Designing a nanobody against a head-tail connector protein

The target is a head-tail connector protein from Alphaproteobacteria.

Target sequence: MTDLSALKLHLRLDADDTSEDTLLEAKLAAATAMARAYTGTSRTGPVRDEAILKIAAELYENREADAAPVEALRLLDPFRNWTFG

Starting nanobody, numbered sequentially rather than by an antibody scheme: QVQLQESGGGSVQAGGSLKLSCAASGRTSSIVLMGWFRQAPGQDREFVATIVDDGATLYADSVKGRFTISRDNAKNTGYLQMNSLKPEDTAVYYCAAYVPRPGSPTDLDTYWGQGTQVTVSS

In silico complex, binder last:
Amino acid sequence: MTDLSALKLHLRLDADDTSEDTLLEAKLAAATAMARAYTGTSRTGPVRDEAILKIAAELYENREADAAPVEALRLLDPFRNWTFG
Amino acid sequence: QVQLQESGGGSVQAGGSLKLSCAASGRTSSIVLMGWFRQAPGQDREFVATIVDDGATLYADSVKGRFTISRDNAKNTGYLQMNSLKPEDTAVYYCAAYVPRPGSPTDLDTYWGQGTQVTVSS
């Protein structure tokens, strides 16, 4: 499950602290979009969910970084196969 | 509710450069990711590059170091600078935009442009 509560848990943020909810939701949406673009699929599963949470966490923590969170994206490499269509 | 219009395609000799543009209109403040994809004849559409609304980028291995994605949020326009072009880069290039549905940040709509032809001759 990739939702706001899971992201807060991943980041070790207080679940009751809603002060950054809008920002965190934007990062979760961006991470989900990145996983879909990178893999060519929106298929769900625990490995994909973990990758999305890691990507979102890195986007949140490194908001001025110029590069994508490459190590989190490596979890998605087994799903990258555009030639099988 | 988002419309995308690519431009900047054309023909160039190998080693040359082109810059593609993707102008977005409509509900553009909702776009969380813009991307470029390409499709050569007889092939599936291939991921090229993406850029998050706060600037983070990702590239396919085949274009890394040669292509640069950017966006100008004030103009709602994404760009793909393509340097050191090779005949293998010949394809129709498509811009994509990813927009979350209200109340569901992981439920995304994807919008596509019409495509722009890039031809690299040796």
């Amino acid at each position: 499950m990739t939702d706001l509560s899971a992201l807060k848990l991943h980041l070790r943020l207080d679940a009751d602290d809603t002060s950054e909810d809008t920002l965190l939701e934007a990062k979760l949406a961006a991470a989900t979009a990145m996983a879909r673009a990178y893999t060519g699929t929106s298929r769900t599963g625990p490995v994909r969910d973990e990758a999305i949470l890691k990507i979102a966490a890195e986007l949140y923590e490194n908001r001025e970084a110029d590069a994508a969170p490459v190590e989190a994206l490596r979890l998605l490499d087994p799903f990258r196969n555009w030639t099988f269509g | 509710q988002v419309q995308l219009q690519e431009s900047g395609g054309g023909s160039v000799q190998a080693g040359g450069s082109l810059k593609l543009s993707c102008a977005a209109s409509g509900r553009t403040s909702s776009i969380v990711l813009m991307g470029w994809f390409r499709q050569a004849p007889g092939q599936d559409r291939e991921f090229v590059a993406t850029i998050v609304d706060d600037g983070a980028t990702l590239y396919a291995d085949s274009v890394k170091g040669r292509f640069t994605i950017s966006r100008d949020n004030a103009k709602n326009t994404g760009y793909l600078q393509m340097n050191s072009l090779k005949p293998e880069d010949t394809a129709v290039y498509y811009c994509a935009a990813y927009v979350p549905r209200p109340g569901s940040p992981t439920d995304l709509d994807t919008y596509w442009g019409q495509g722009t032809q890039v031809t690299v001759s040796s």

All structures and binding outcomes here are computed predictions, and none is an experimental measurement.

The first design, L58N in CDR2, is predicted to weaken binding. The binder's L58 lies against target Y38, A68 and L73, whereas asparagine keeps only L73. The backbone hydrogen bond between binder T57 and target A68 also disappears, as does the contact of binder T106 with target T2. A small polar amide probably covers this largely nonpolar patch too poorly. The starting nanobody remains the parent sequence, against which each design is compared until one improves on it.

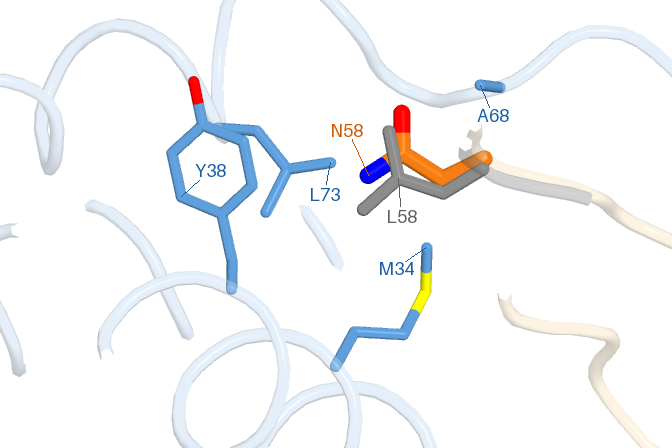
L58N near target M34, Y38, A68 and L73, with the old side chain in gray, the new one in orange and target residues in blue. Here and below, any dashes link polar atoms that lie close in one sampled model; the text counts only contacts that most of the models share.

With T57M, also in CDR2, the modelled interface is essentially unchanged. Methionine gives up a hydrogen bond to the backbone of target D66 and rests against that residue instead, while the main-chain pairing with target D66 and A68 survives. This position seems to work chiefly through its backbone. Threonine stays.

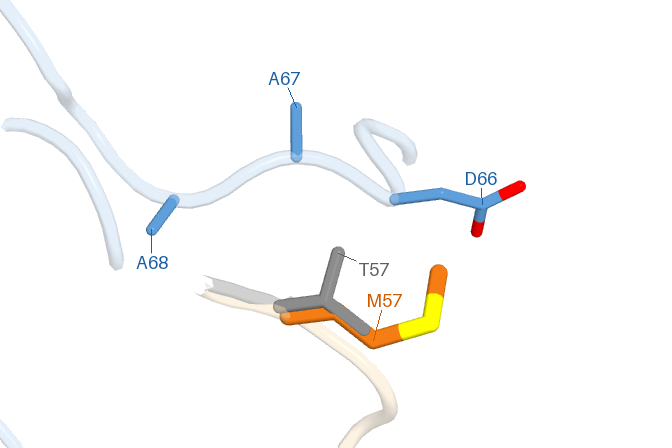
T57M beside target D66, A67 and A68.

V52A is predicted to be tolerated. In CDR2, the binder's valine meets A30 and M34 on a target helix, and the shorter alanine only grazes M34. Losing this packing has no clear cost, which suggests that it is secondary, but there is no gain either and the parent sequence keeps V52.

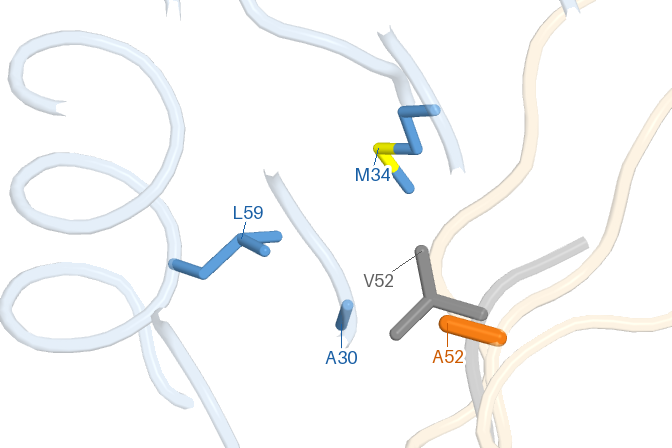
V52A with target A30, M34 and L59.

The modelled interface improves with A56V. The original CDR2 alanine only brushes target L59 and the loop from A65 to A68. Valine's extra methyl groups make firm contact with target L59, A67 and A68, plausibly filling a small hydrophobic space beside the backbone pairing of binder T57. This design becomes the parent sequence.

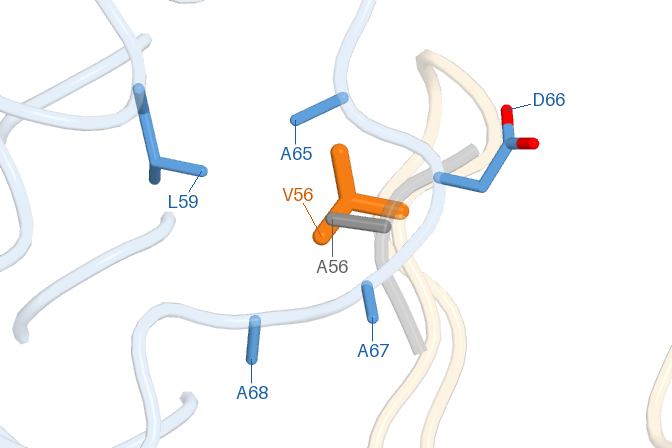
A56V among target L59, A65, D66, A67 and A68.

L33I, in CDR1, is predicted to weaken binding greatly. The binder's leucine sits against target A33 and M34; isoleucine touches A30 and A33 instead, and binder V56 picks up M34. The isomers are similarly hydrophobic, so shape is the likely issue: isoleucine branches next to the backbone and distributes its bulk differently. The modest shift in contacts does not fully explain so large a penalty. Leucine is retained.

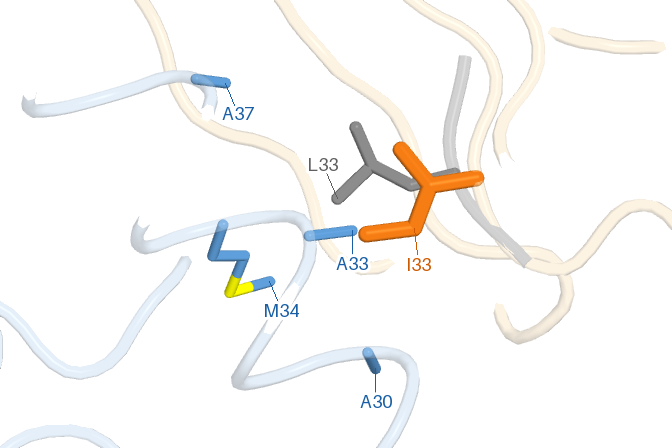
L33I facing target A30, A33, M34 and A37.

In CDR3, Y98R is predicted to be severely damaging. The parent's tyrosine lies over target A33 and A37, whose small side chains leave a surface well suited to a flat ring. The arginine design cannot be placed reliably on the target, so its contacts are unknown. Losing the ring and bringing a positive charge near target R36 are both possible causes. The substitution is dropped.

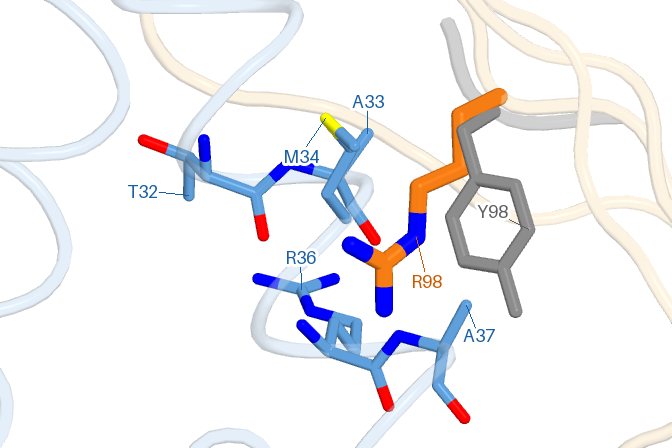
Y98R, superimposed on the parent's pose, near target T32, A33, M34, R36 and A37.

V56F makes the modelled interface deteriorate. Phenylalanine keeps target L59 and reaches N62, but abandons A67 and A68. Binder T57 loses its main-chain pairing with target D66 and A68, and binder L58 trades target A68 for M34. The ring appears too large for the space that valine fills, pushing CDR2 away from the target loop. V56 remains.

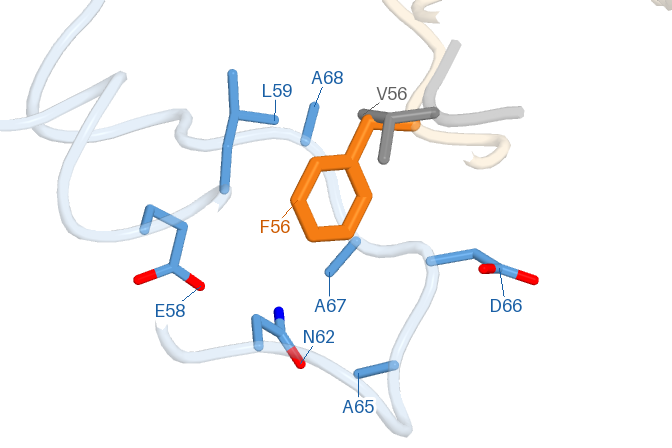
V56F with target L59, N62 and the loop from A65 to A68.

A large loss of binding is predicted for L33G. With no side chain, this CDR1 position gives up target A33 and M34 and makes no persistent contact. Binder T50 gains target A37, evidently without compensating. Glycine probably leaves a gap over the helix and may also loosen the binder's loop, so the parent sequence is unchanged.

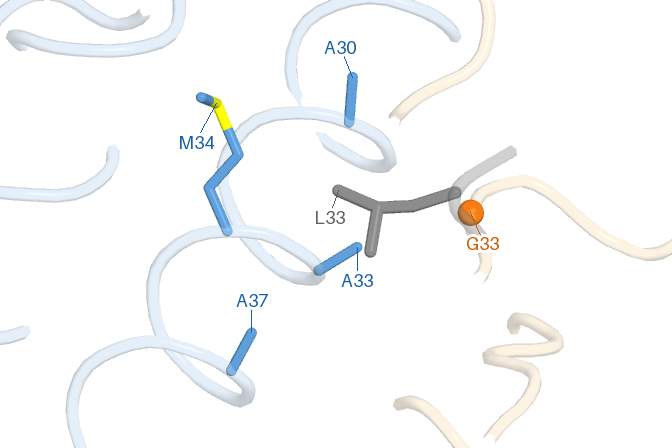
L33G opposite target A30, A33, M34 and A37.

T110Q, in CDR3, is predicted to be neutral. Threonine only skims target R36, while the longer glutamine lies against it and forms a hydrogen bond. Binder L108, however, loses its packing with that same arginine, so one interaction may simply replace another. A new hydrogen bond need not be a net gain, and this one is not carried forward.

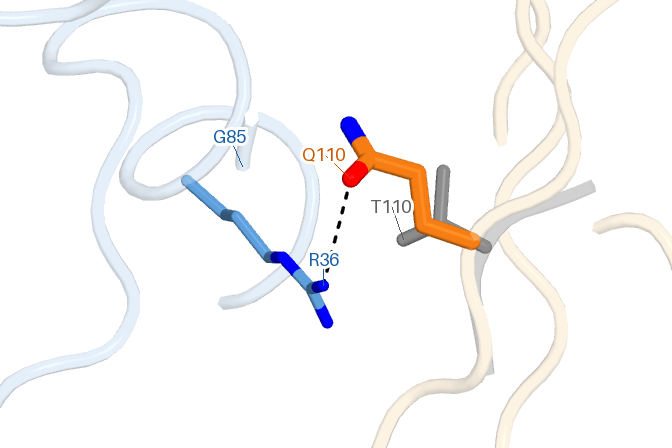
T110Q near target R36 and G85.

P105V leaves the modelled interface about as good as before. Valine in this CDR3 position meets the same target residues as proline, E25, L28 and A29. Elsewhere, binder V56 gains target M34 and binder P100 loses target A29. A compact nonpolar side chain seems sufficient here, even without proline's rigidity. The parent keeps P105.

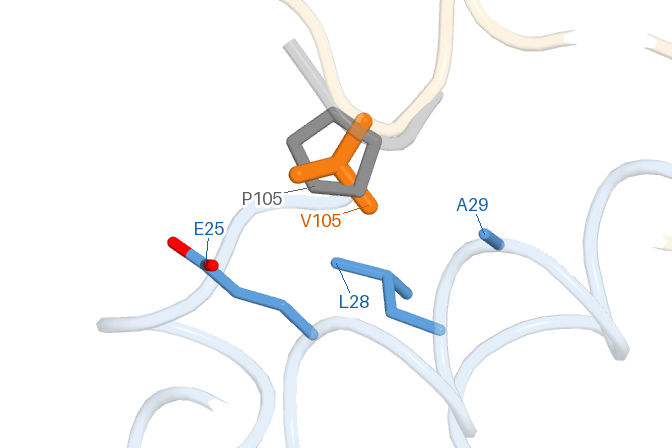
P105V against target E25, L28 and A29.

L33M is predicted to be tolerated. Methionine preserves leucine's contacts with target A33 and M34, while binder V56 gains target M34 and binder Y98 loses target A37. Unlike isoleucine and glycine, methionine combines length with no branch near the backbone, which may be what lets it reach M34. It offers no advantage, so L33 stays.

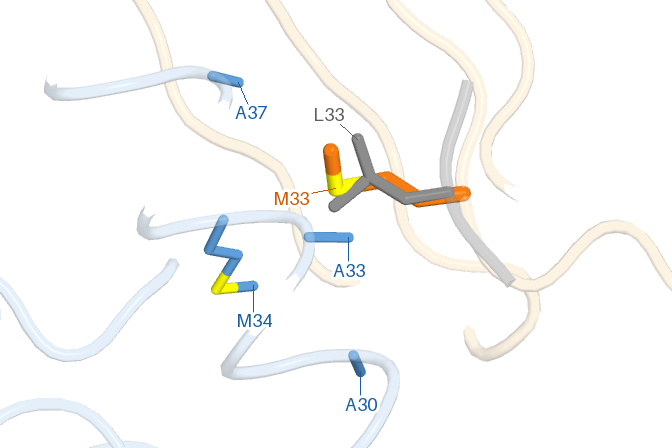
L33M with target A30, A33, M34 and A37.

No appreciable change in binding is predicted for L58F. The ring meets target Y38, A68 and L73, just as leucine does. Taken with the asparagine design, this suggests that spanning the patch matters and that there is room for an aromatic side chain. The parent sequence is left as it is.

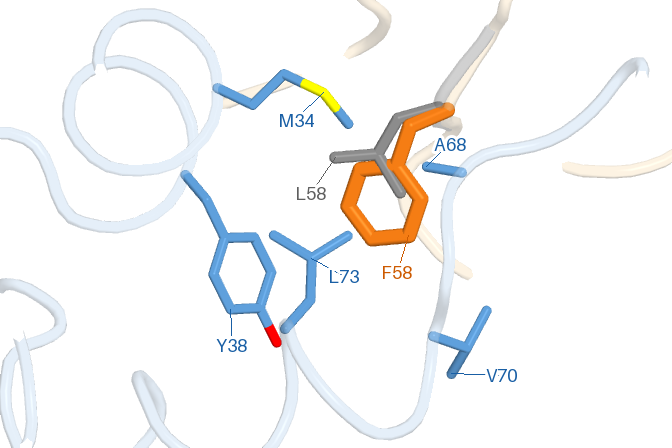
L58F beside target M34, Y38, A68, V70 and L73.

The pair V56F/T106V is predicted to be damaging. Binder F56 spreads over target E58, L59, N62, A65 and A67 but leaves A68, and binder T57 again loses its main-chain bond with target D66. In CDR3, valine keeps threonine's contacts with target T2 and L28 but loses T32. Since V56F is unfavorable alone, it could account for the result, and the effect of T106V remains uncertain. Neither substitution is kept.

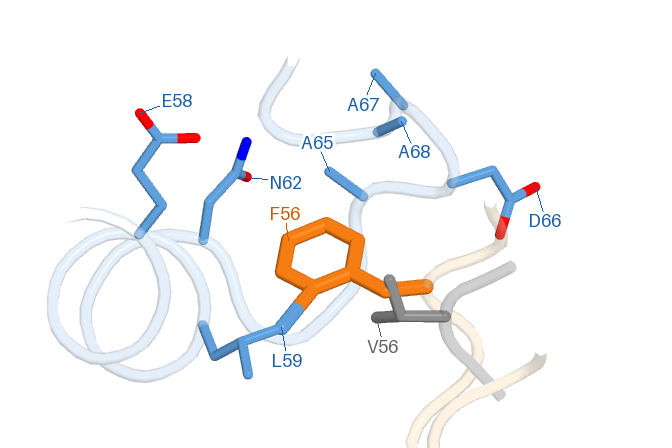
V56F, from V56F/T106V, with target E58, L59, N62 and A65 to A68.

D54F/T110I is predicted to strengthen binding. In CDR2, aspartate's salt bridge with target K27 gives way to a phenylalanine resting against target K27, A30 and L59. In CDR3, isoleucine makes firmer contact with target R36 than threonine does, and binder V56 also gains target M34. Lysine and arginine have hydrocarbon stems that can support nonpolar packing, and an exposed salt bridge is often worth little in water. Either substitution could supply the gain, and both enter the parent sequence.

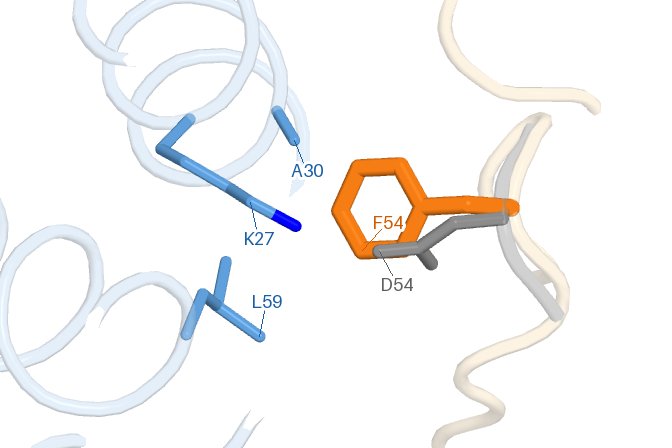
D54F, from D54F/T110I, near target K27, A30 and L59.

L58H is predicted to be advantageous. Histidine touches the same target residues as leucine, Y38, A68 and L73, while binder V56 loses target M34 and binder L108 loses its backbone hydrogen bond to target R36. These contacts do not explain the improvement. A compact polar ring may suit the neighborhood of Y38 while covering more than asparagine can, although the other substitutions here were made in earlier parents. H58 is carried forward.

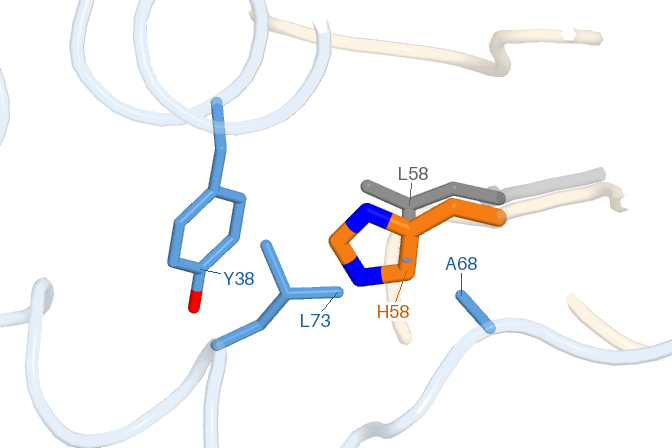
L58H against target Y38, A68 and L73.

With V56Y, the modelled interface deteriorates sharply. Tyrosine keeps target A67 and A68 and adds M34 and P69, but loses L59. As in the phenylalanine designs, the main-chain bond between binder T57 and target D66 breaks. This supports the inference that a bulky ring at position 56 disturbs the neighboring backbone, whatever new surface it reaches. Valine is retained.

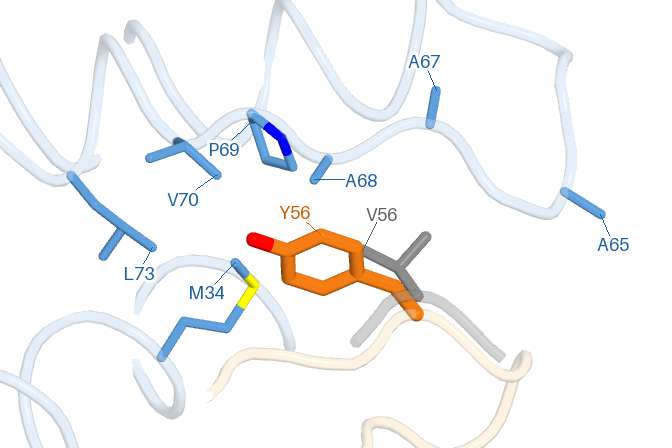
V56Y among target M34, A65, A67, A68, P69, V70 and L73.

F54I is predicted to weaken binding. Where phenylalanine covers target K27, A30 and L59, isoleucine makes only glancing contact with K27 and L59, and binder V52 also loses target A30. Hydrophobicity alone is apparently insufficient, and the ring's reach and breadth seem to matter. F54 stays, though this comparison does not tell us how much it contributes relative to the original aspartate.

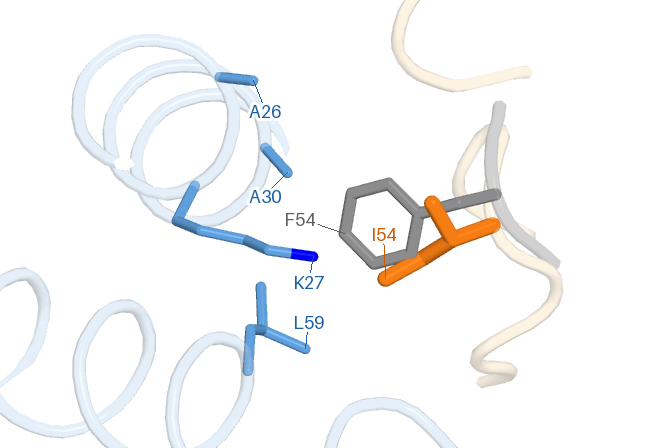
F54I near target A26, K27, A30 and L59.

The modelled interface deteriorates with L33V/G55R. Like isoleucine, valine at binder position 33 contacts target A30 and A33 and misses M34. In CDR2, G55 scarcely meets target D66, whereas arginine forms salt bridges with target E64 and D66 and a hydrogen bond to the backbone of target R63. Binder D53 gains a salt bridge with target K27, and binder L108 regains its hydrogen bond to target R36. Against these gains, binder F54 loses target K27 and A30, and binder V32 loses target A30. The lost packing may outweigh the polar additions, but the substitutions cannot be judged separately, and both are dropped.

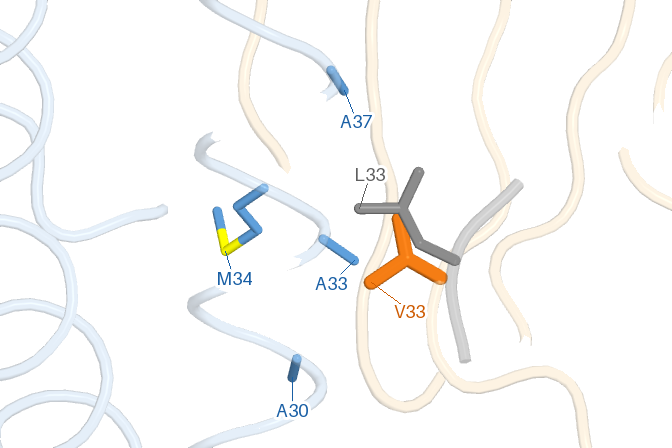
L33V, from L33V/G55R, facing target A30, A33, M34 and A37.

P105V, made in the current parent sequence, is again predicted to be neutral. Valine keeps this parent's contacts with target E25 and A29 and adds L28, while binder P100 loses target A29 and binder T106 loses target T2. The small gain and losses appear to balance, and proline remains.

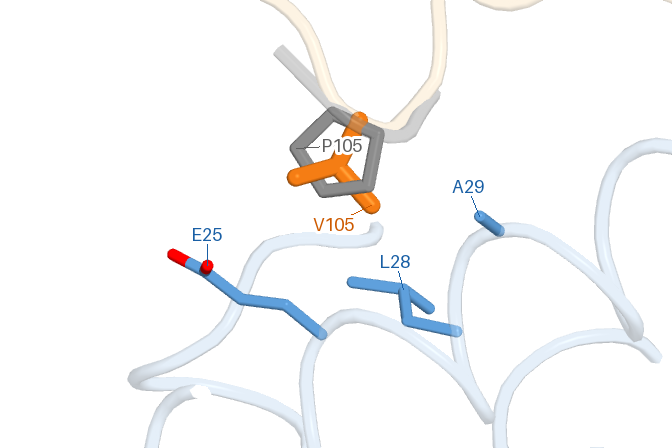
P105V in the later parent, with target E25, L28 and A29.

The best design overall carries D54F/A56V/L58H/T110I. Its modelled interface is confidently placed, and it is predicted to bind far better than the starting nanobody.

Final sequence: QVQLQESGGGSVQAGGSLKLSCAASGRTSSIVLMGWFRQAPGQDREFVATIVDFGVTHYADSVKGRFTISRDNAKNTGYLQMNSLKPEDTAVYYCAAYVPRPGSPTDLDIYWGQGTQVTVSS

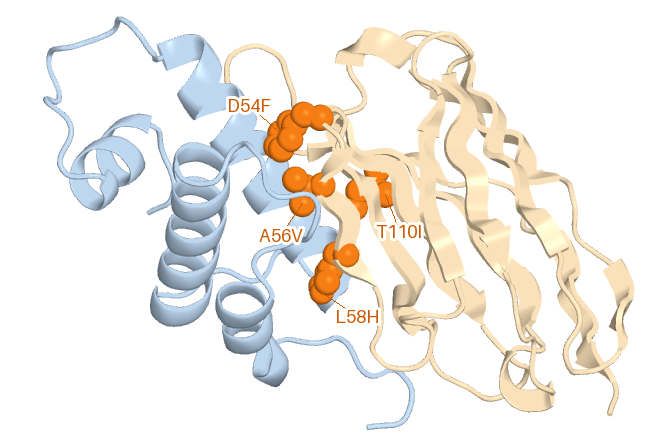
The final complex, with the target in pale blue, the binder in pale orange and the side chains that differ from the start as orange spheres.

For this target, the predictions favor close, largely nonpolar coverage of the alanine-rich helix running through E25 to Y38. Binder position 33 does best with leucine or methionine, reaching target A33 and M34, and Y98 is best left in place over target A33, R36 and A37. Binder V32, P100, P105, T106 and L108 extend the coverage, with valine an acceptable alternative at 105. Framework F37, F47 and D44 contact target A37, Y38 and T83, respectively, in the final model, but their importance is untested. I110 is not among that model's firm contacts, and its own contribution is unresolved.

In CDR2, the predictions favor phenylalanine over isoleucine at 54, against target K27, A30 and L59, and a compact valine at 56, against target L59, A67 and A68. Position 57 should keep its backbone paired with target D66 and A68. Position 58 needs a side chain that spans target Y38, A68 and L73, with histidine preferred to leucine. The models disfavor glycine or branching next to the backbone at 33, aromatic bulk at 56, asparagine at 58 and arginine at 98, and they give no reason to add polar contacts at the expense of close packing on the helix.